# Shaping a nanobody against ThiS

An arginine, with a long, greasy stem and a flat, positively charged tip, sits on a strand of our target, the thiamine biosynthesis protein ThiS from unclassified Candidatus Micrarchaeota. Lysines, a valine and a phenylalanine lie nearby, and a 124-residue nanobody is modelled against this patch.

Target sequence: MSFKVKLIISNKAVFKRVEKGATVGSVAAETGLNRETFIALLNGGVVHSRERLKSGDELELVRIIYGG

Starting nanobody: QVQLVESGGGLVQAGGSLTLSCVASGRISSDTTMGWFRQAPGKEREFVAAIWWSDGDTNYADSVKGRFTISRDDAKNTVYLQMNSLKPEETAVYYCAANLKDITLEYPEFADYWGQGTQVTVSS

A model of the two together, with the target as the first chain:
Amino acid sequence: MSFKVKLIISNKAVFKRVEKGATVGSVAAETGLNRETFIALLNGGVVHSRERLKSGDELELVRIIYGG
Amino acid sequence: QVQLVESGGGLVQAGGSLTLSCVASGRISSDTTMGWFRQAPGKEREFVAAIWWSDGDTNYADSVKGRFTISRDDAKNTVYLQMNSLKPEETAVYYCAANLKDITLEYPEFADYWGQGTQVTVSS
């Protein structure tokens, strides 16, 4: 089964359709981010990339930028 | 990987109608979202409409709701934009756009593929 989640990247909110079993990490990879360069906020709480998504979830991906 | 080719642009009088087509070549899958943006002279490219390939769900910019209809022909890998009651301010280059990520296209950064654009000119 597929469902939609709200995805917030760079303060821009869009909807993404995902399949059952999708994780924060798998979604981040599809958007061109890798797990080592972002912090994930699922419904406002920081989560690991392995966290699974459910219908109606709000996922914010915040890019981590380190100085050189 | 995916090429998008628009057609159907042209000159039309205000209040008139026009149908744009966008044919996708290459691999199209159920994770495809396709849609249309437009860019008027001196303005930024703005979202018009999008459709999810998997279920046909649609999304429209508020400025075109009720006048424009996006649809698809799965067999032809083609998306259509029916534009009715056209206004002079809708004169723009219309671009077909797509991603293979099942993400709606409200912002250009979520498009992975773009067509070359087709000019629509609405005269008063």
């Amino acid at each position: 089964m597929s469902f939609k989640v709200k995805l917030i990247i760079s303060n821009k909110a869009v909807f993404k359709r995902v399949e059952k079993g999708a994780t924060v990490g798998s979604v981040a990879a599809e958007t061109g981010l890798n797990r080592e360069t972002f912090i994930a906020l699922l419904n406002g709480g920081v989560v690991h990339s392995r966290e699974r998504l459910k219908s109606g979830d709000e996922l914010e991906l915040v890019r981590i930028i380190y100085g050189g | 990987q995916v090429q998008l080719v628009e057609s159907g642009g042209g000159l039309v009088q205000a209040g008139g109608s026009l149908t744009l087509s966008c044919v996708a070549s290459g691999r199209i899958s159920s994770d495809t979202t396709m849609g249309w943006f437009r860019q008027a002279p001196g303005k930024e490219r703005e979202f018009v409409a999008a459709i999810w390939w998997s279920d046909g769900d649609t999304n429209y910019a508020d400025s075109v709701k009720g006048r424009f209809t996006i649809s698809r022909d799965d067999a032809k890998n083609t998306v259509y934009l029916q534009m009715n009651s056209l206004k002079p301010e809708e004169t723009a280059v219309y671009y077909c756009a797509a991603n293979l990520k099942d993400i709606t296209l409200e912002y250009p950064e979520f498009a992975d593929y773009w067509g070359q654009g087709t000019q629509v000119t609405v005269s008063s």

Residues are numbered sequentially along each chain, not by an antibody convention. All structures and effects here come from computer prediction, and none has been confirmed by experiment.

The nanobody's CDR2 loop meets the target's K4, F15 and that arginine, R17, while CDR3 runs along the stretch from K12 to R17. Each mutant is built from and compared with the working design, the best one so far.

## 1. Y107→V

The nanobody's Y107, in CDR3, rests against the target's K12 and V14. Valine here is predicted to weaken binding sharply, so the working design stays as it is.

The mutant has no reliable placement on the target. A short, branched side chain may be a poor stand-in for a ring lying along a lysine's stem.

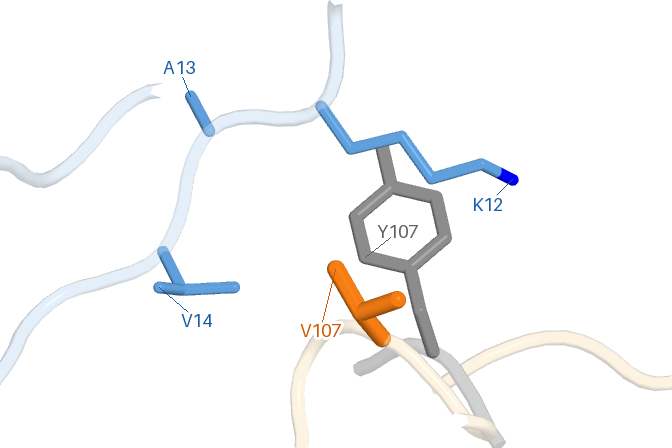
Y107→V beside K12, A13 and V14, with the old side chain in gray, the new one in orange and target residues in blue. In every panel, a dashed line is a polar contact in that particular model; a bond that most other predictions lack is treated as absent in the text.

## 2. D102→W

CDR3's D102 lies against the target's R17, and their backbones share a hydrogen bond. Tryptophan is predicted to be harmless, though no real gain, and is not kept.

The backbone bond survives, and the ring also reaches the target's S2 and E19. Meanwhile, the nanobody's W52 loses touch with K4, and its T104 stops packing on F15. Gains and losses may cancel.

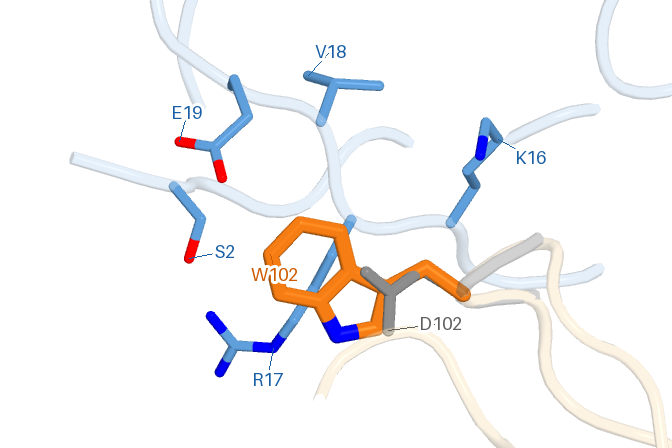
D102→W with the target's S2, R17 and E19.

## 3. D55→N, D57→K and E109→D

These nanobody acids form salt bridges with the target: D55 with R17 and D57 with K4 from CDR2, and E109 with K12 from CDR3. Together, the replacements are predicted to be very harmful, and they are dropped.

No convincing complex emerges. Removing one charge, reversing another and shortening the third acid could all matter on so positive a surface, but their effects cannot be separated.

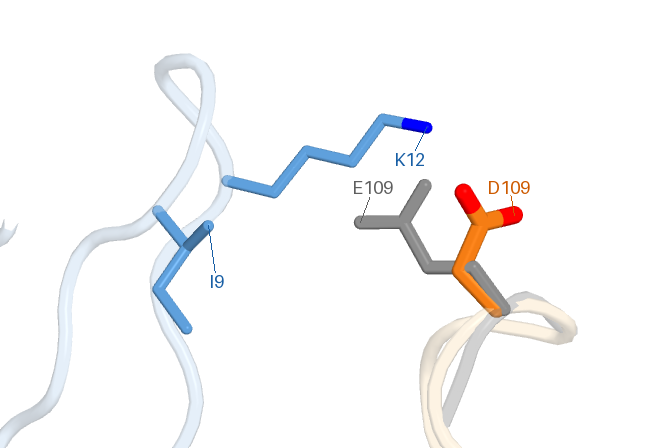
E109→D near the target's I9 and K12, with the mutant laid onto the earlier design's pose.

## 4. S54→A, D57→A and F110→L

In CDR2, S54 hydrogen-bonds to the target's R17 and D57 pairs with K4, while CDR3's F110 presses on V14. A steep drop in binding is predicted, and the working design stands.

The mutant's position is uncertain. Alanines cannot make those polar contacts and leucine offers less surface than phenylalanine, so any of these losses might be responsible.

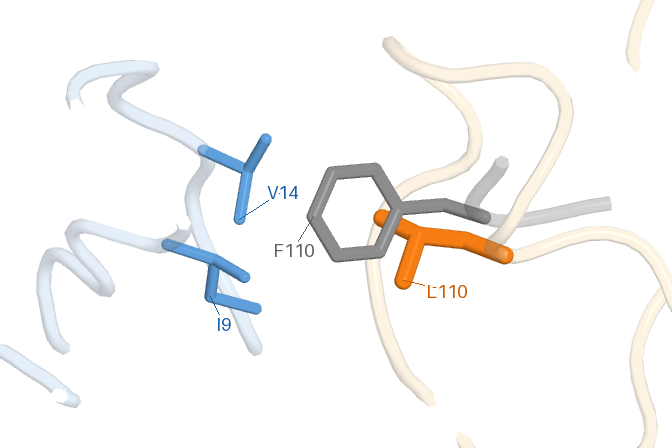
F110→L next to the target's I9 and V14.

## 5. D55→G, D102→H and F110→L

The nanobody's D55 and D102 both engage the target's R17, and F110 covers V14. This combination is predicted to diminish binding greatly and is set aside.

Again there is no dependable pose. F110→L is shared with the previous mutant, which makes it a suspect, but it never appears alone.

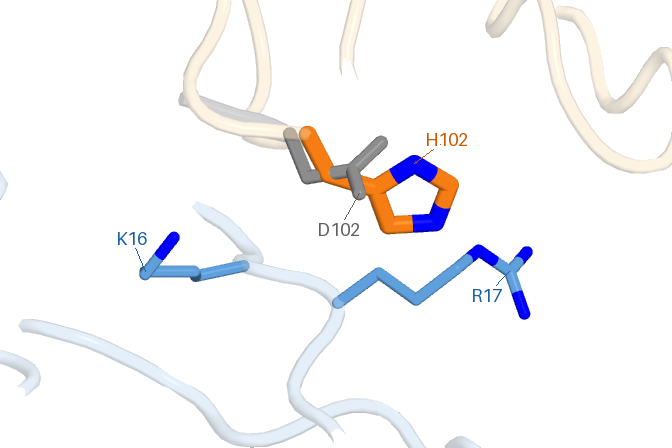
D102→H by the target's K16 and R17, with the mutant overlaid on the earlier design's pose.

## 6. D55→E, D102→N and Y107→N

Here the replacements affect D55's salt bridge to the target's R17, D102's contact with R17, and Y107's packing on K12 and V14. Binding is predicted to stay about level, and nothing is carried forward.

E55 touches R17 without a salt bridge, and N102 keeps the backbone bond. N107 only grazes I9, K12 and V14, while the nanobody's E109 lets go of K12. The contacts don't explain why this is tolerated, but a ring at 107 is evidently not required in every setting.

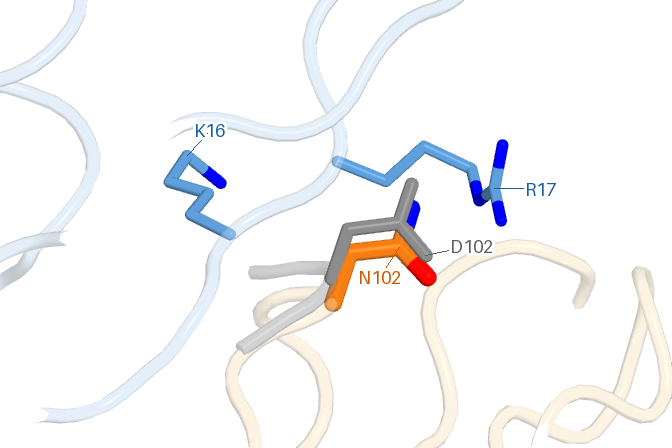
D102→N alongside the target's K16 and R17.

## 7. D57→S, E106→D and F110→I

The nanobody's D57 pairs with the target's K4, its E106 brushes A13 and V14, and its F110 sits on V14. The trio is predicted to weaken binding severely and is discarded.

The model cannot place this mutant with confidence. As in mutant 4, the acid at 57 and the ring at 110 vanish together, leaving the cause open.

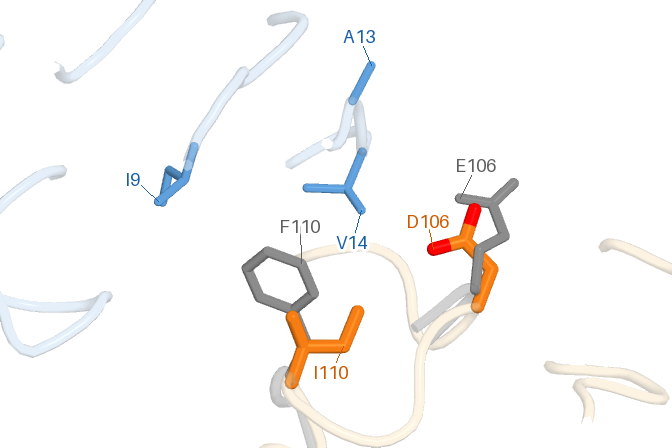
F110→I and E106→D near the target's I9, A13 and V14, with the mutant laid onto the earlier design's pose.

## 8. I103→L

CDR3's I103 nestles against the target's V14 and K16. Leucine is predicted to be very harmful, so isoleucine stays.

No trustworthy pose remains, although the two side chains are isomers. Isoleucine branches closer to the backbone, which may suit both this spot and the extended shape needed to pair with a target strand.

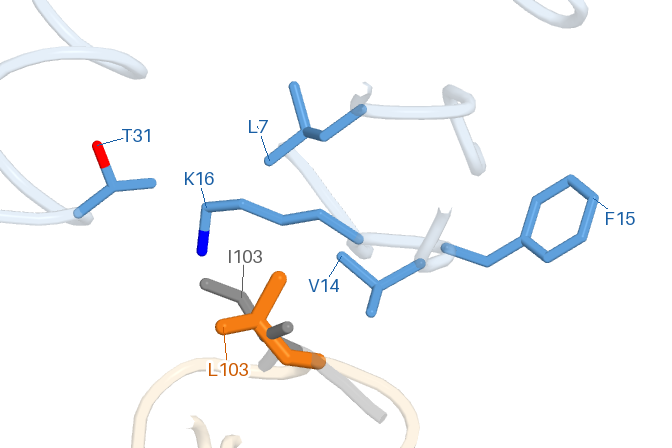
I103→L among the target's L7, V14, F15, K16 and T31.

## 9. S54→Y

The small S54 in CDR2 makes a hydrogen bond to the target's R17. Tyrosine is predicted to strengthen binding, and this mutant becomes the working design.

Y54 packs against R17 instead, while the nanobody's T104 loses its packing on F15. Arginine offers a broad surface, and covering it with a ring is plausibly worth more than an exposed hydrogen bond.

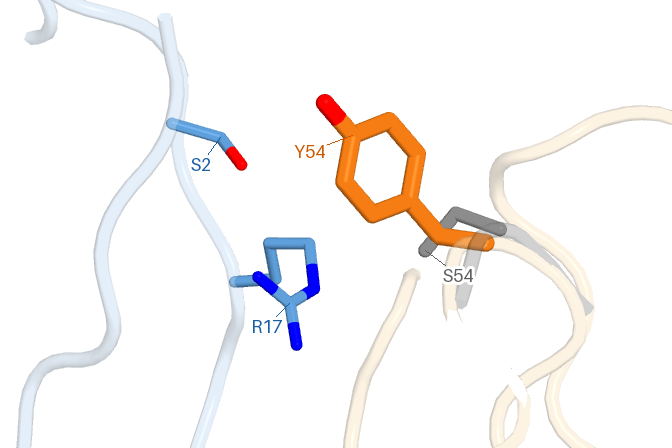
S54→Y with the target's S2 and R17.

## 10. Y54→L, T104→S and Y107→W

The nanobody's Y54 leans on the target's R17, T104 hydrogen-bonds to the backbone of F15, and Y107 lies over K12 and V14. The set is predicted to boost binding, and all three replacements enter the working design.

L54 still packs on R17, and S104 preserves the bonds to F15. W107 rests on K12 and adds a hydrogen bond to the backbone of A13, presumably through its ring NH. That is an appealing explanation, but no single replacement can take the credit.

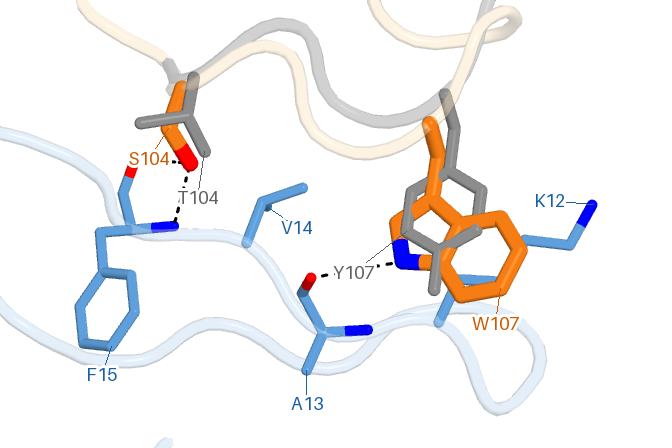
Y107→W and T104→S along the target's K12, A13, V14 and F15.

## 11. D57→K, I103→P and F110→Y

In the working design, D57 pairs with the target's K4, I103 contacts V14 and K16, and F110 touches both I9 and V14. These replacements are predicted to do great harm to binding, and none is retained.

A credible pose is lacking, and each change offers a possible cause. Lysine faces a like charge, proline constrains the backbone, and tyrosine brings a hydroxyl to a greasy patch.

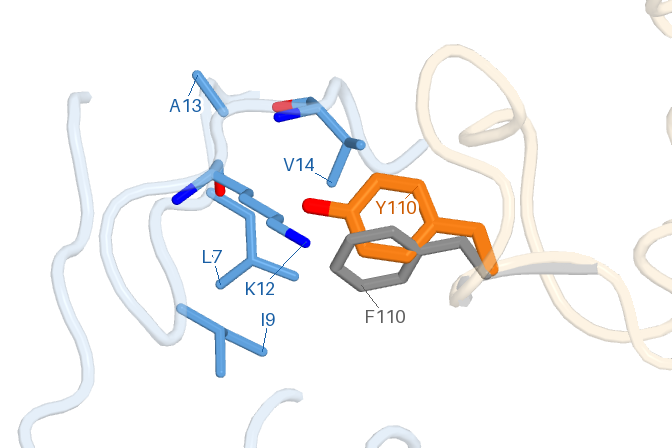
F110→Y near the target's I9, K12 and V14, with the mutant superimposed on the earlier design's pose.

## 12. K101→Y, S104→T and W107→I

All three sit in CDR3: K101 has a backbone hydrogen bond to the target's K16, S104 bonds to F15, and W107 engages K12 and A13. Binding is predicted to fall off sharply, leaving the working design in place.

The mutant finds no settled position. Threonine served at 104 in earlier designs, so suspicion leans toward the other replacements. Isoleucine, for one, cannot reproduce tryptophan's side-chain hydrogen bonding.

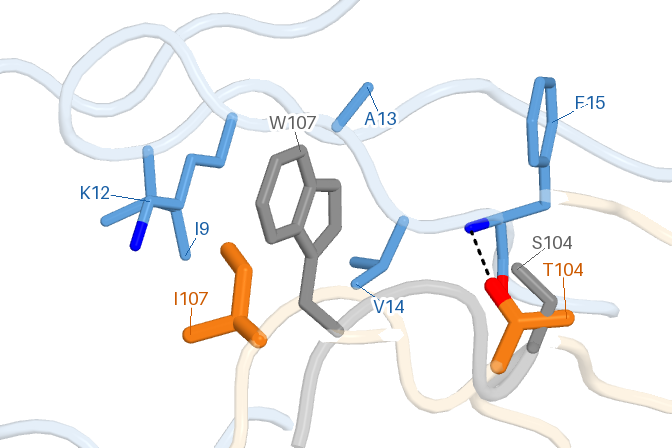
W107→I and S104→T beside the target's K12, A13, V14 and F15.

## 13. L54→F

CDR2's L54 packs against the target's R17. Phenylalanine is predicted to be helpful, and it joins the working design.

F54 keeps that contact, and the nanobody's S104 now packs on F15 as well. A flat ring probably matches arginine better than leucine does, consistent with tyrosine's earlier advantage over serine.

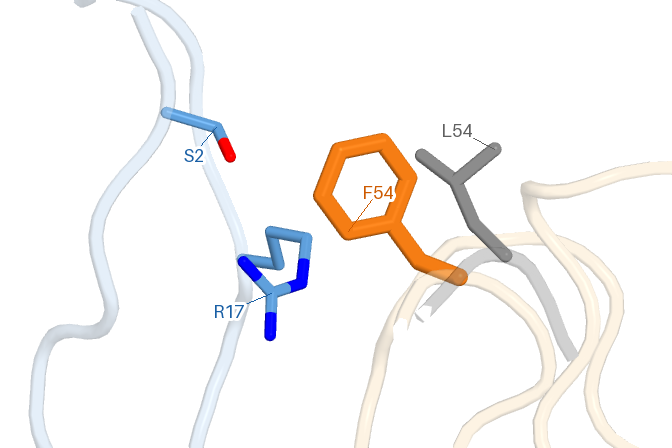
L54→F with the target's S2 and R17.

## 14. W107→M

The nanobody's W107 lies on the target's K12 and bonds to the backbone of A13. Methionine is predicted to diminish binding greatly, so tryptophan remains.

M107 touches K12 and V14, and the nanobody's F110 picks up T31. However, the A13 bond is gone, along with E109's packing and salt bridge to K12. These losses probably contribute, though mutant 6 tolerated losing the same salt bridge in a different setting.

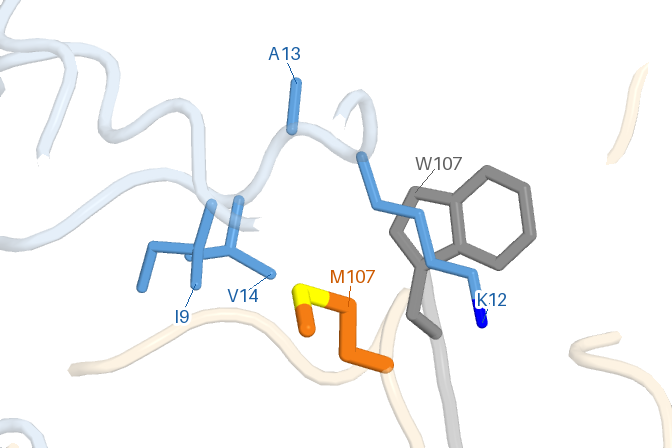
W107→M by the target's I9, K12, A13 and V14.

## 15. D102→E

CDR3's D102 still packs on the target's R17 and pairs with its backbone. The longer glutamate is predicted to weaken binding and is not adopted.

E102 keeps both contacts and even adds a salt bridge to R17, so the contacts don't account for the result. An extra charge pair is no guarantee of a better design.

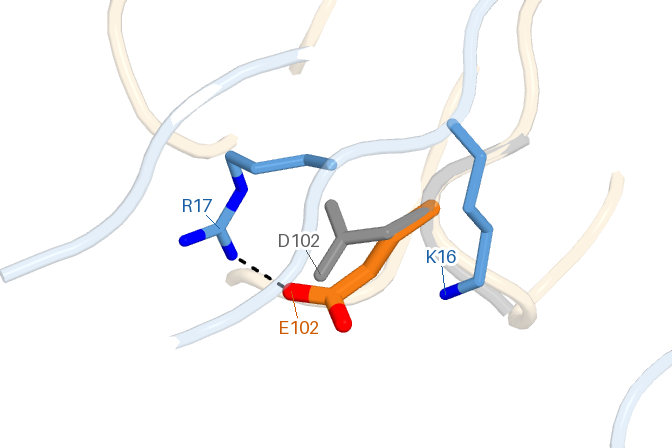
D102→E next to the target's K16 and R17.

## 16. S104→I

The nanobody's S104 packs on the target's F15 and bonds to its backbone through both main chain and side chain. Isoleucine is predicted to be very harmful, and serine stays.

The main-chain bond survives, but the side-chain bond and packing disappear. A new backbone hydrogen bond from the nanobody's S30 to R17 does not make up for them. The hydroxyl shared by serine and threonine seems to matter, although isoleucine's bulk may also interfere.

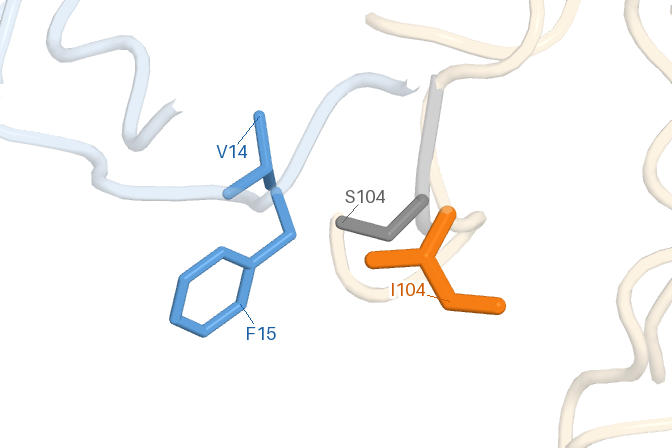
S104→I against the target's V14 and F15.

## What the target wants

The best design is mutant 13, which carries S54→F, T104→S and Y107→W. It has a confidently modelled interface and is predicted to bind far better than the starting nanobody.

Final nanobody: QVQLVESGGGLVQAGGSLTLSCVASGRISSDTTMGWFRQAPGKEREFVAAIWWFDGDTNYADSVKGRFTISRDDAKNTVYLQMNSLKPEETAVYYCAANLKDISLEWPEFADYWGQGTQVTVSS

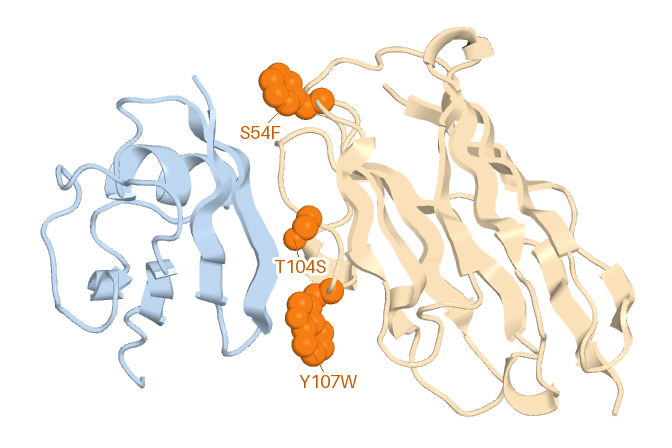
The final complex, with the target in pale blue, the nanobody in pale orange and the side chains that differ from the start as orange spheres.

The predictions favor a CDR3 that follows the target's strand, with nanobody positions 101, 102 and 104 hydrogen-bonding to K16, R17 and F15. Position 103 wants isoleucine against V14 and K16, and 104 wants a small side chain with a hydroxyl. Tryptophan at 107 suits K12 and the backbone of A13. In CDR2, an aromatic ring at 54 is favored over the target's R17, beside W52, which spans K4 and F15 to R17.

The nanobody's D57 and E109, paired with the target's K4 and K12, and its F110, on I9 and V14, look worth keeping, although they were only ever replaced in combinations. The predictions argue against valine or methionine at 107, isoleucine at 104, and even the seemingly mild I103→L and D102→E.